# Fitting a nanobody around a lipoprotein's glutamate

A glutamate projects from a helix on this target, a periplasmic or secreted lipoprotein, placing a negative charge among leucine, alanine and threonine side chains. A binder covering that surface has to accommodate both the charge and its greasier neighbours. Nothing here was measured: every structure and every effect on binding is a computed prediction.

The target sequence: MSELPPIAGRQVVKALGKIGYELDRQRGSHIILRQKAYPYRRITIPDHREVAKGTLRSIIRQAGLTMAEFKTLL

The starting nanobody (VHH): EVQLVESGGGLVQPGRSLTLSCAASGFSLSSSVSGWYRQAPGKQRELVAAIAFSRTNYADSVKGRFTISRDNAKNSIYLQMNSLRPEDTALYYCAAIPFANPNERYWGQGTQVTVSS

Numbering runs sequentially along each chain and follows no antibody scheme. In the starting model, the target's glutamate, Glu69, met four binder residues: Val33 in the first binding loop (CDR1), Tyr37 in the framework, Ala50 in CDR2 and Arg105 in CDR3. In each round, a script changed the best design so far, called the incumbent.

## Round 1: Val33Ile

Val33 in CDR1 rested against the target's Glu69 and Leu73. Predicted binding by the Val33Ile variant far surpassed that of the starting design, making it the incumbent. Isoleucine kept the same partners, so its extra carbon probably filled the space between them more snugly.

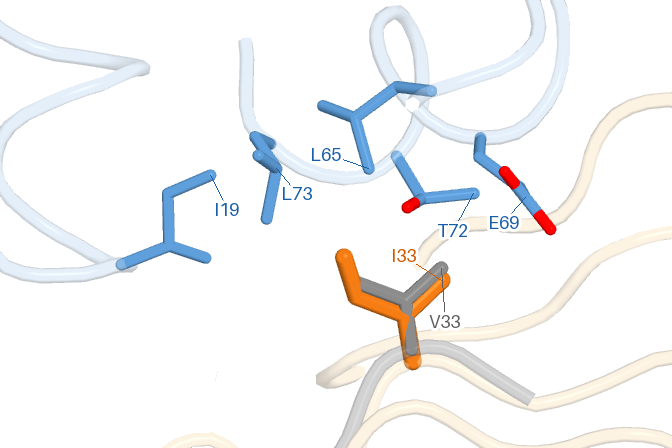
Val33Ile, with the old side chain in gray, the new one in orange and target residues, including Glu69 and Leu73, in blue. Dashes in these pictures mark polar contacts in a single prediction; the discussion ignores those that don't recur across predictions.

## Round 2: Arg55Asn

Arg55 in CDR2 lay against target Thr72 and Leu74. After Arg55Asn, computed binding seemed about unchanged, and the incumbent stayed. Asparagine touched Thr72 and hydrogen-bonded to the backbone of both target residues, suggesting that arginine's length and charge were dispensable.

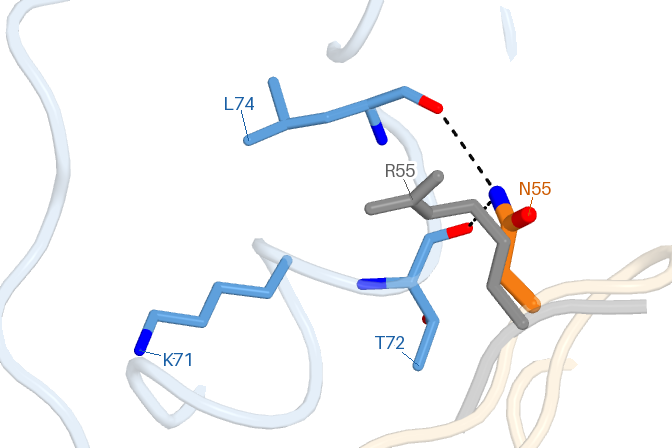
Arg55Asn beside target Lys71, Thr72 and Leu74.

## Round 3: Phe53Thr

The ring of CDR2's Phe53 leaned on target Lys18. The Phe53Thr variant was predicted to be a much weaker binder than the incumbent. Threonine found no lasting partner, and framework residues Tyr37 and Leu47 lost contact with target Thr66. A broad ring can cover lysine's hydrocarbon stem, which threonine was probably too short to reach.

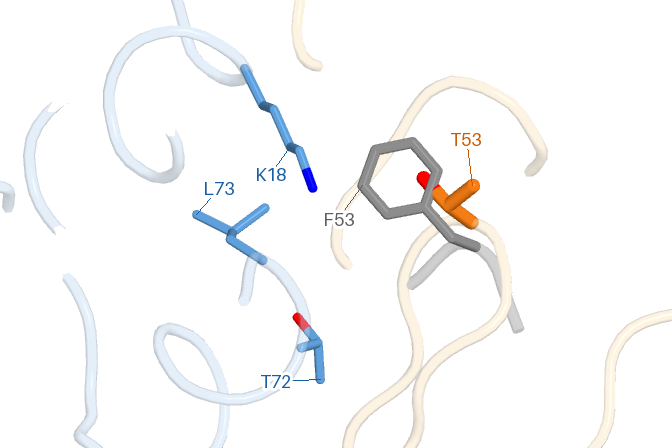
Phe53Thr with target Lys18, Thr72 and Leu73.

## Round 4: Thr56Gln/Ile97Gln

Thr56 in CDR2 grazed target Thr72, while Ile97 in CDR3 brushed target Leu65 and Glu69. In the model, Thr56Gln/Ile97Gln appeared to impair binding severely. The variant could not be placed reliably on the target. A polar glutamine may fit poorly near Leu65, but neither change was tested alone.

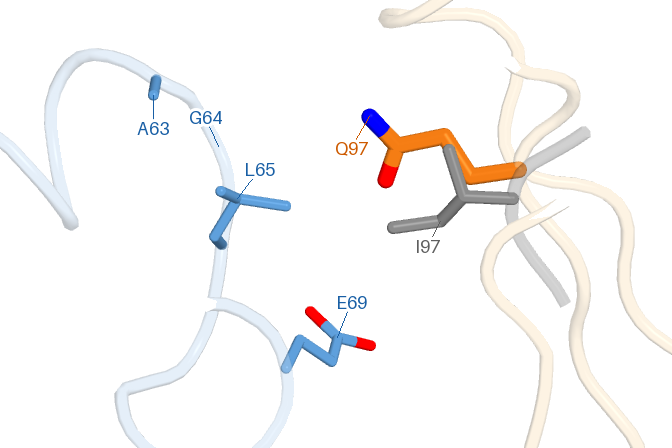
Ile97Gln near target Gly64, Leu65 and Glu69.

## Round 5: Ala52Asp/Phe99Arg

CDR2's Ala52 just reached target Thr72, and CDR3's Phe99 sat against target Ile19. The Ala52Asp/Phe99Arg variant was expected to show far weaker binding than the incumbent. No trustworthy bound arrangement emerged. Both changes put charges where nonpolar groups had been, and either could have been costly to bury.

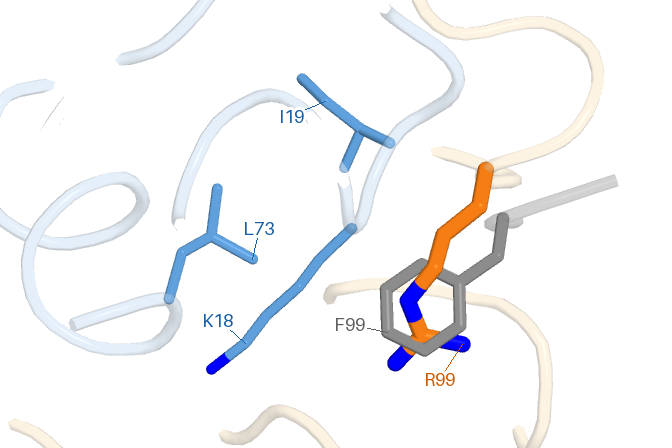
Phe99Arg with target Lys18, Ile19 and Leu73.

## Round 6: Ala52Val/Ile97Leu

Binder Ala52 lightly touched target Thr72, as binder Ile97 did target Leu65 and Glu69. The nanobody bearing Ala52Val/Ile97Leu was predicted to stick far worse than the incumbent. Its position on the target was uncertain. Both replacements were nonpolar, which suggested a problem of shape without showing where.

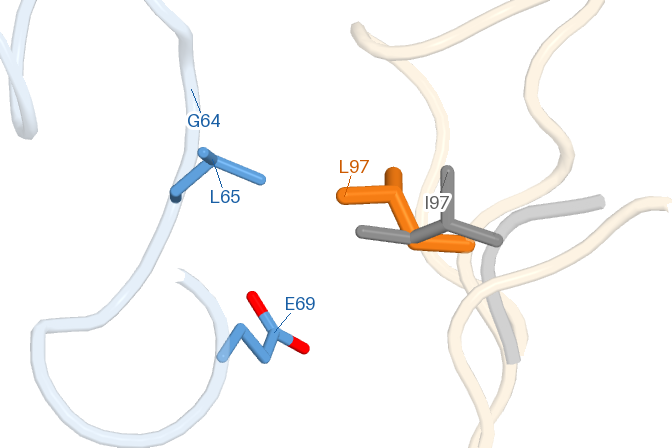
Ile97Leu beside target Gly64, Leu65 and Glu69.

## Round 7: Arg55Tyr/Pro102Ile

Binder Arg55 contacted target Thr72 and Leu74, while Pro102 in CDR3 rested on target Ile19. Modelled binding by the Arg55Tyr/Pro102Ile variant trailed far behind the incumbent's. With no dependable complex to inspect, the contacts could not explain the loss or assign it to either change.

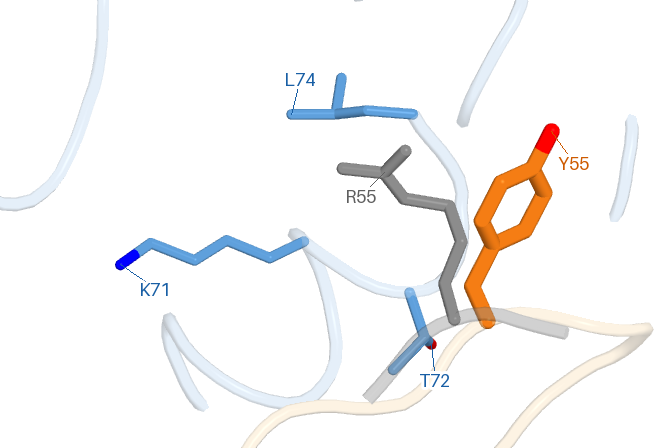
Arg55Tyr near target Lys71, Thr72 and Leu74.

## Round 8: Pro102Leu

This change replaced only CDR3's proline, the neighbour of target Ile19. After Pro102Leu, predicted binding was reduced. Leucine still touched Ile19, and binder Phe53 gained contact with target Leu73. However, binder Asn103 lost its hydrogen bond to target Gln35, and framework Tyr37 and Leu47 parted from target Thr66. The larger side chain may have nudged the interface out of alignment.

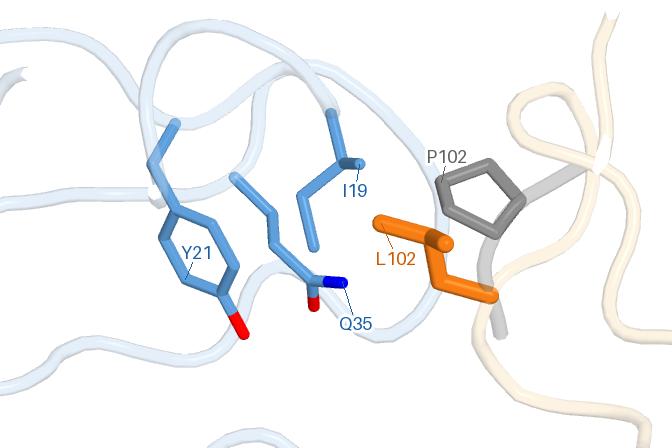
Pro102Leu with target Ile19, Tyr21 and Gln35.

## Round 9: Pro102Phe

Here an aromatic ring replaced the same proline on target Ile19. The Pro102Phe variant was computed to be a much weaker binder than the incumbent. Contact with Ile19 persisted, and binder Asp60 gained a hydrogen bond to target Ser2. Those contacts did not account for the drop, though the ring's bulk may have strained the loop.

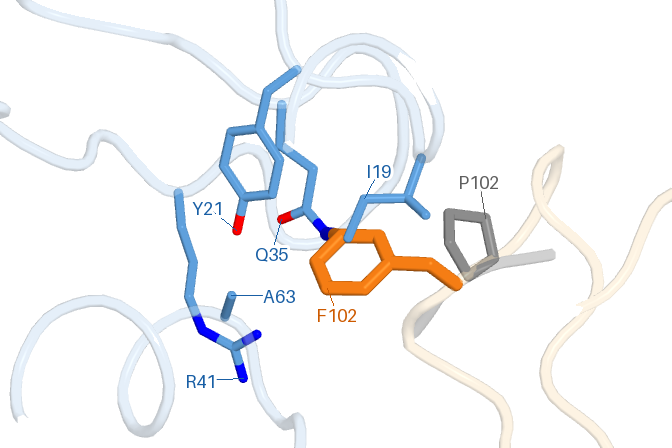
Pro102Phe among target Ile19, Tyr21, Gln35 and Arg41.

## Round 10: Pro102Val/Asn103Phe

In CDR3, Pro102 touched target Ile19, while Asn103 lay against target Pro39 and hydrogen-bonded to the target's Gln35 and Tyr38 backbone. Pro102Val/Asn103Phe appeared to impair modelled binding.

Valine kept the Ile19 contact, but phenylalanine instead met target Arg41, Ala63 and Gly64. Binder Asp60 bonded to the backbone of target Met1, and the framework again lost target Thr66. Giving up asparagine's hydrogen bonds plausibly hurt, although valine may have contributed.

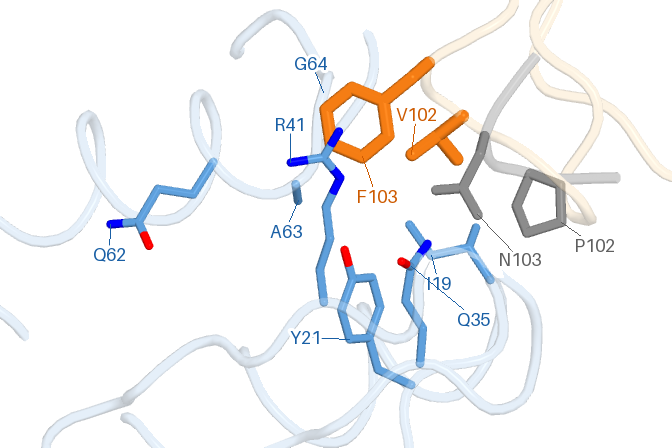
Pro102Val/Asn103Phe with target Ile19, Gln35, Arg41, Ala63 and Gly64.

## Round 11: Arg105Pro

Arg105 in CDR3 formed a salt bridge with target Glu69 and a hydrogen bond to the backbone of target Gly64. The Arg105Pro variant was expected to bind far more weakly than the incumbent. It had no convincing bound position. Proline can supply neither of arginine's side-chain interactions, and its rigid ring may also have distorted the loop.

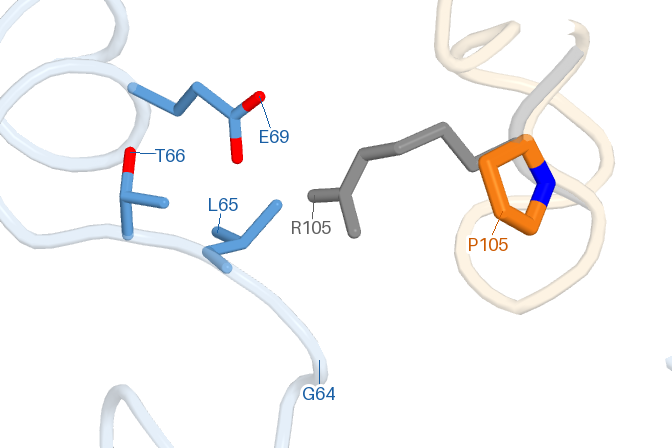
The Arg105Pro variant laid onto the earlier design's pose, near target Gly64 and Glu69.

## Round 12: Ile51Ser

Ile51 in CDR2 made only glancing contact with target Thr72. The binder bearing Ile51Ser was predicted to stick worse than the incumbent. Serine grazed the same residue, while binder Asn103 lost its bond to the target's Tyr38 backbone. The local contacts explained little; isoleucine may have supported the nanobody's own fold.

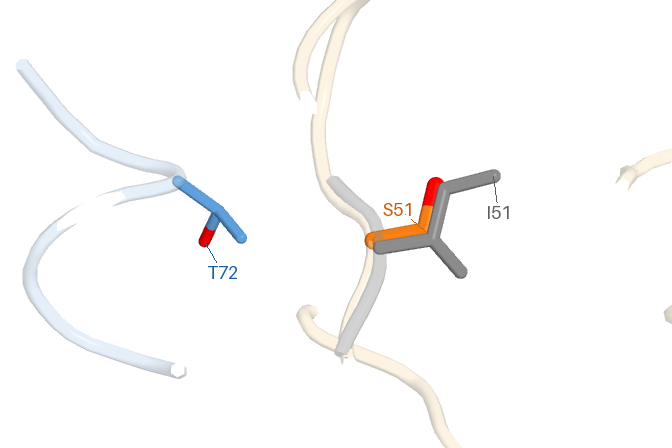
Ile51Ser beside target Thr72.

## Round 13: Ala52Val

Binder Ala52, just within reach of target Thr72, was now changed alone. Computed binding by the Ala52Val variant fell far short of the incumbent's. No reliable complex emerged. This change would have sufficed to explain round 6, leaving the effect of Ile97Leu unknown. Every variant that enlarged position 52 fared badly, suggesting little spare room there.

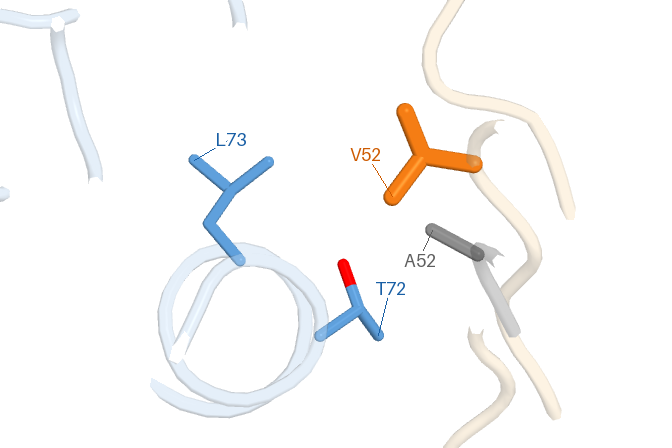
Ala52Val with target Thr72 and Leu73.

## Round 14: Pro102Gly

This change removed the CDR3 proline ring that rested on target Ile19. After Pro102Gly, predicted binding was greatly improved, and the variant became the incumbent, carrying Val33Ile with it.

Glycine's backbone hydrogen-bonded to target Gln35. Binder Asn103 left target Tyr38 and Pro39 to settle against target Ile19 and bond to its backbone. Binder Ile33 gained contact with target Leu65, although framework Tyr37 lost target Thr66. Small, flexible glycine probably let the loop adopt a fit that proline and the bulkier replacements could not.

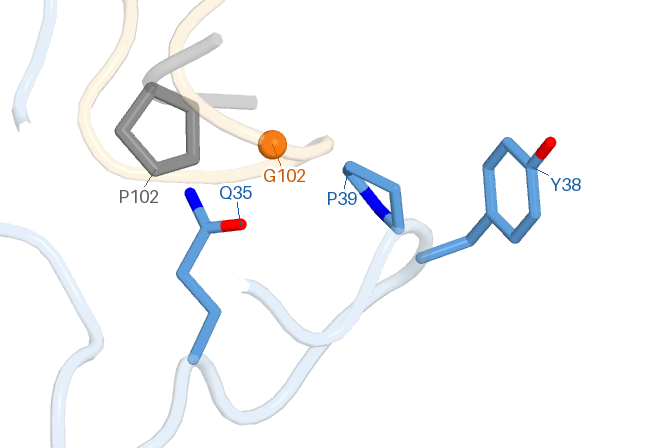
Pro102Gly near target Gln35, Tyr38 and Pro39, with the old binder laid onto the new pose.

## Round 15: Ile33Gln/Thr56Leu

CDR1's Ile33 nestled against target Leu65, Glu69 and Leu73, while CDR2's Thr56 skimmed target Thr72. The Ile33Gln/Thr56Leu variant was little different in predicted binding, so the incumbent stayed.

The nanobody sat differently, however, with Gln33 against target Ile19 and the backbone of Leu56 bonded to target Arg41. The tie therefore did not show that glutamine could do isoleucine's job in the original arrangement.

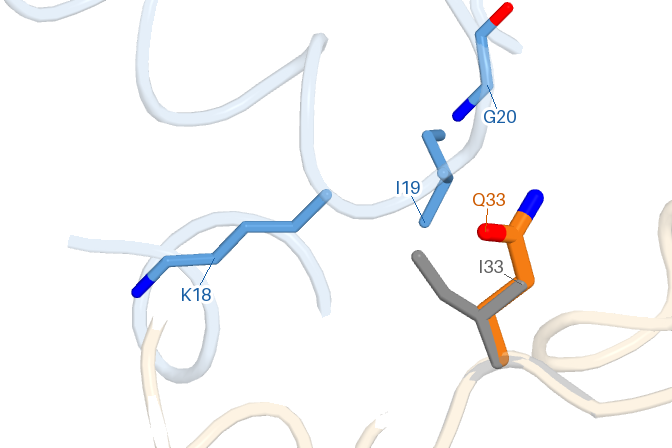
Ile33Gln near target Lys18, Ile19 and Gly20, with the old binder laid onto the new pose.

## Round 16: Arg55Asn/Asn57Asp

In CDR2, Arg55 touched target Thr72 and Leu74, bonding to the latter's backbone, and Asn57 lay against target Ala68 and Lys71. Arg55Asn/Asn57Asp appeared to improve modelled binding, and both changes were carried forward.

Binder Asn55 touched Thr72 and bonded to its backbone, while Asp57 kept its predecessor's partners and added a salt bridge to Lys71. Binder Ala50 gained target Ala68, and framework Leu47 lost target Glu69. Since Arg55Asn alone had been neutral on an earlier incumbent, the new charge pair was a plausible cause, though Asn57Asp was never tested separately.

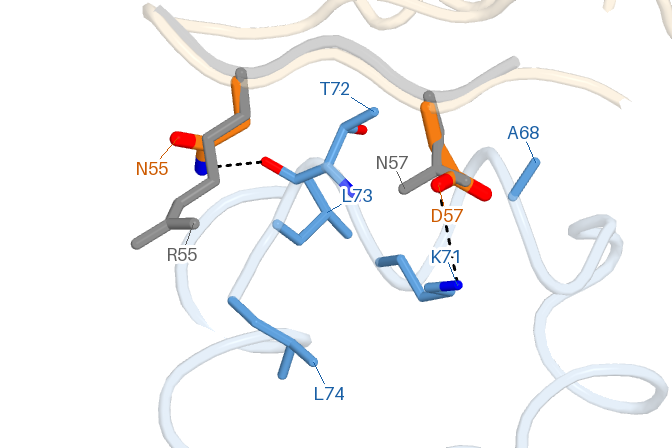
Arg55Asn/Asn57Asp with target Ala68, Lys71, Thr72 and Leu74.

## Round 17: Phe99Leu/Asn101Thr

In CDR3, Phe99 pressed on target Ile19, and Asn101 brushed target Tyr38. The Phe99Leu/Asn101Thr variant was expected to show much weaker binding than the incumbent.

Leucine only grazed target Lys18 and Ile19, and threonine had no consistent partner. Binder Ile33 came away from target Leu65, Asn103 stopped resting on target Ile19, and Gly102 lost a backbone bond to target Arg41, though Asp60 gained a bond to target Met1. The missing ring may have unsettled CDR3, but the two changes were not separated.

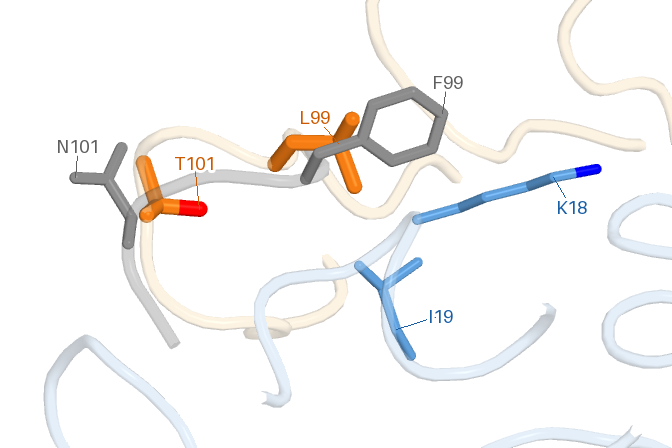
Phe99Leu/Asn101Thr beside target Lys18 and Ile19.

## Val33Ile/Arg55Asn/Asn57Asp/Pro102Gly

The best design overall was the incumbent from round 16. It had a confidently modelled interface and was predicted to bind far better than the starting nanobody.

Its sequence: EVQLVESGGGLVQPGRSLTLSCAASGFSLSSSISGWYRQAPGKQRELVAAIAFSNTDYADSVKGRFTISRDNAKNSIYLQMNSLRPEDTALYYCAAIPFANGNERYWGQGTQVTVSS

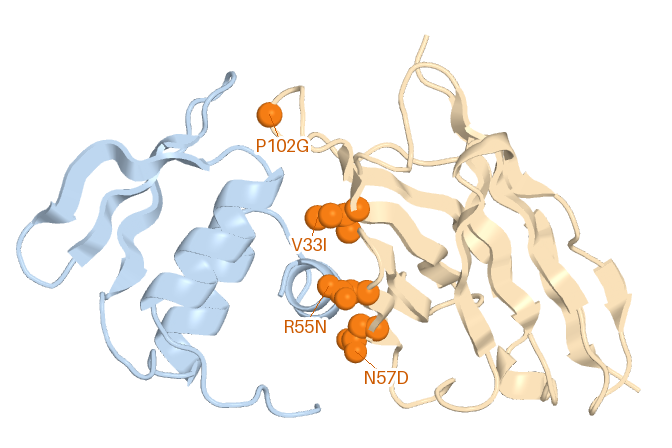
The whole final complex, with the target in pale blue, the binder in pale orange and side chains that differ from the start as orange spheres.

## What this target wants from a binder

Around target Glu69, the predictions favored close nonpolar packing combined with polar partners. The binder supplied isoleucine at 33, a hydrogen bond from Tyr37 and a salt bridge from Arg105, while Leu47 and Ala50 covered neighbouring target Ala68.

In CDR2, they favored a tiny side chain at 52, hydrophobic Ile51 and an aromatic ring at 53 against target Lys18. An acid at 57 facing target Lys71 did well alongside asparagine at 55. In CDR3, the preferred design kept Phe99 on target Ile19 and paired glycine at 102, whose backbone reached target Gln35 and Arg41, with hydrogen-bonding Asn103.

The predictions argued against adding bulk at binder positions 52 or 102, putting small polar residues at 51 or 53, and placing proline at 105. Replacing Phe99 or Asn103 also looked risky, although that evidence came only from paired changes.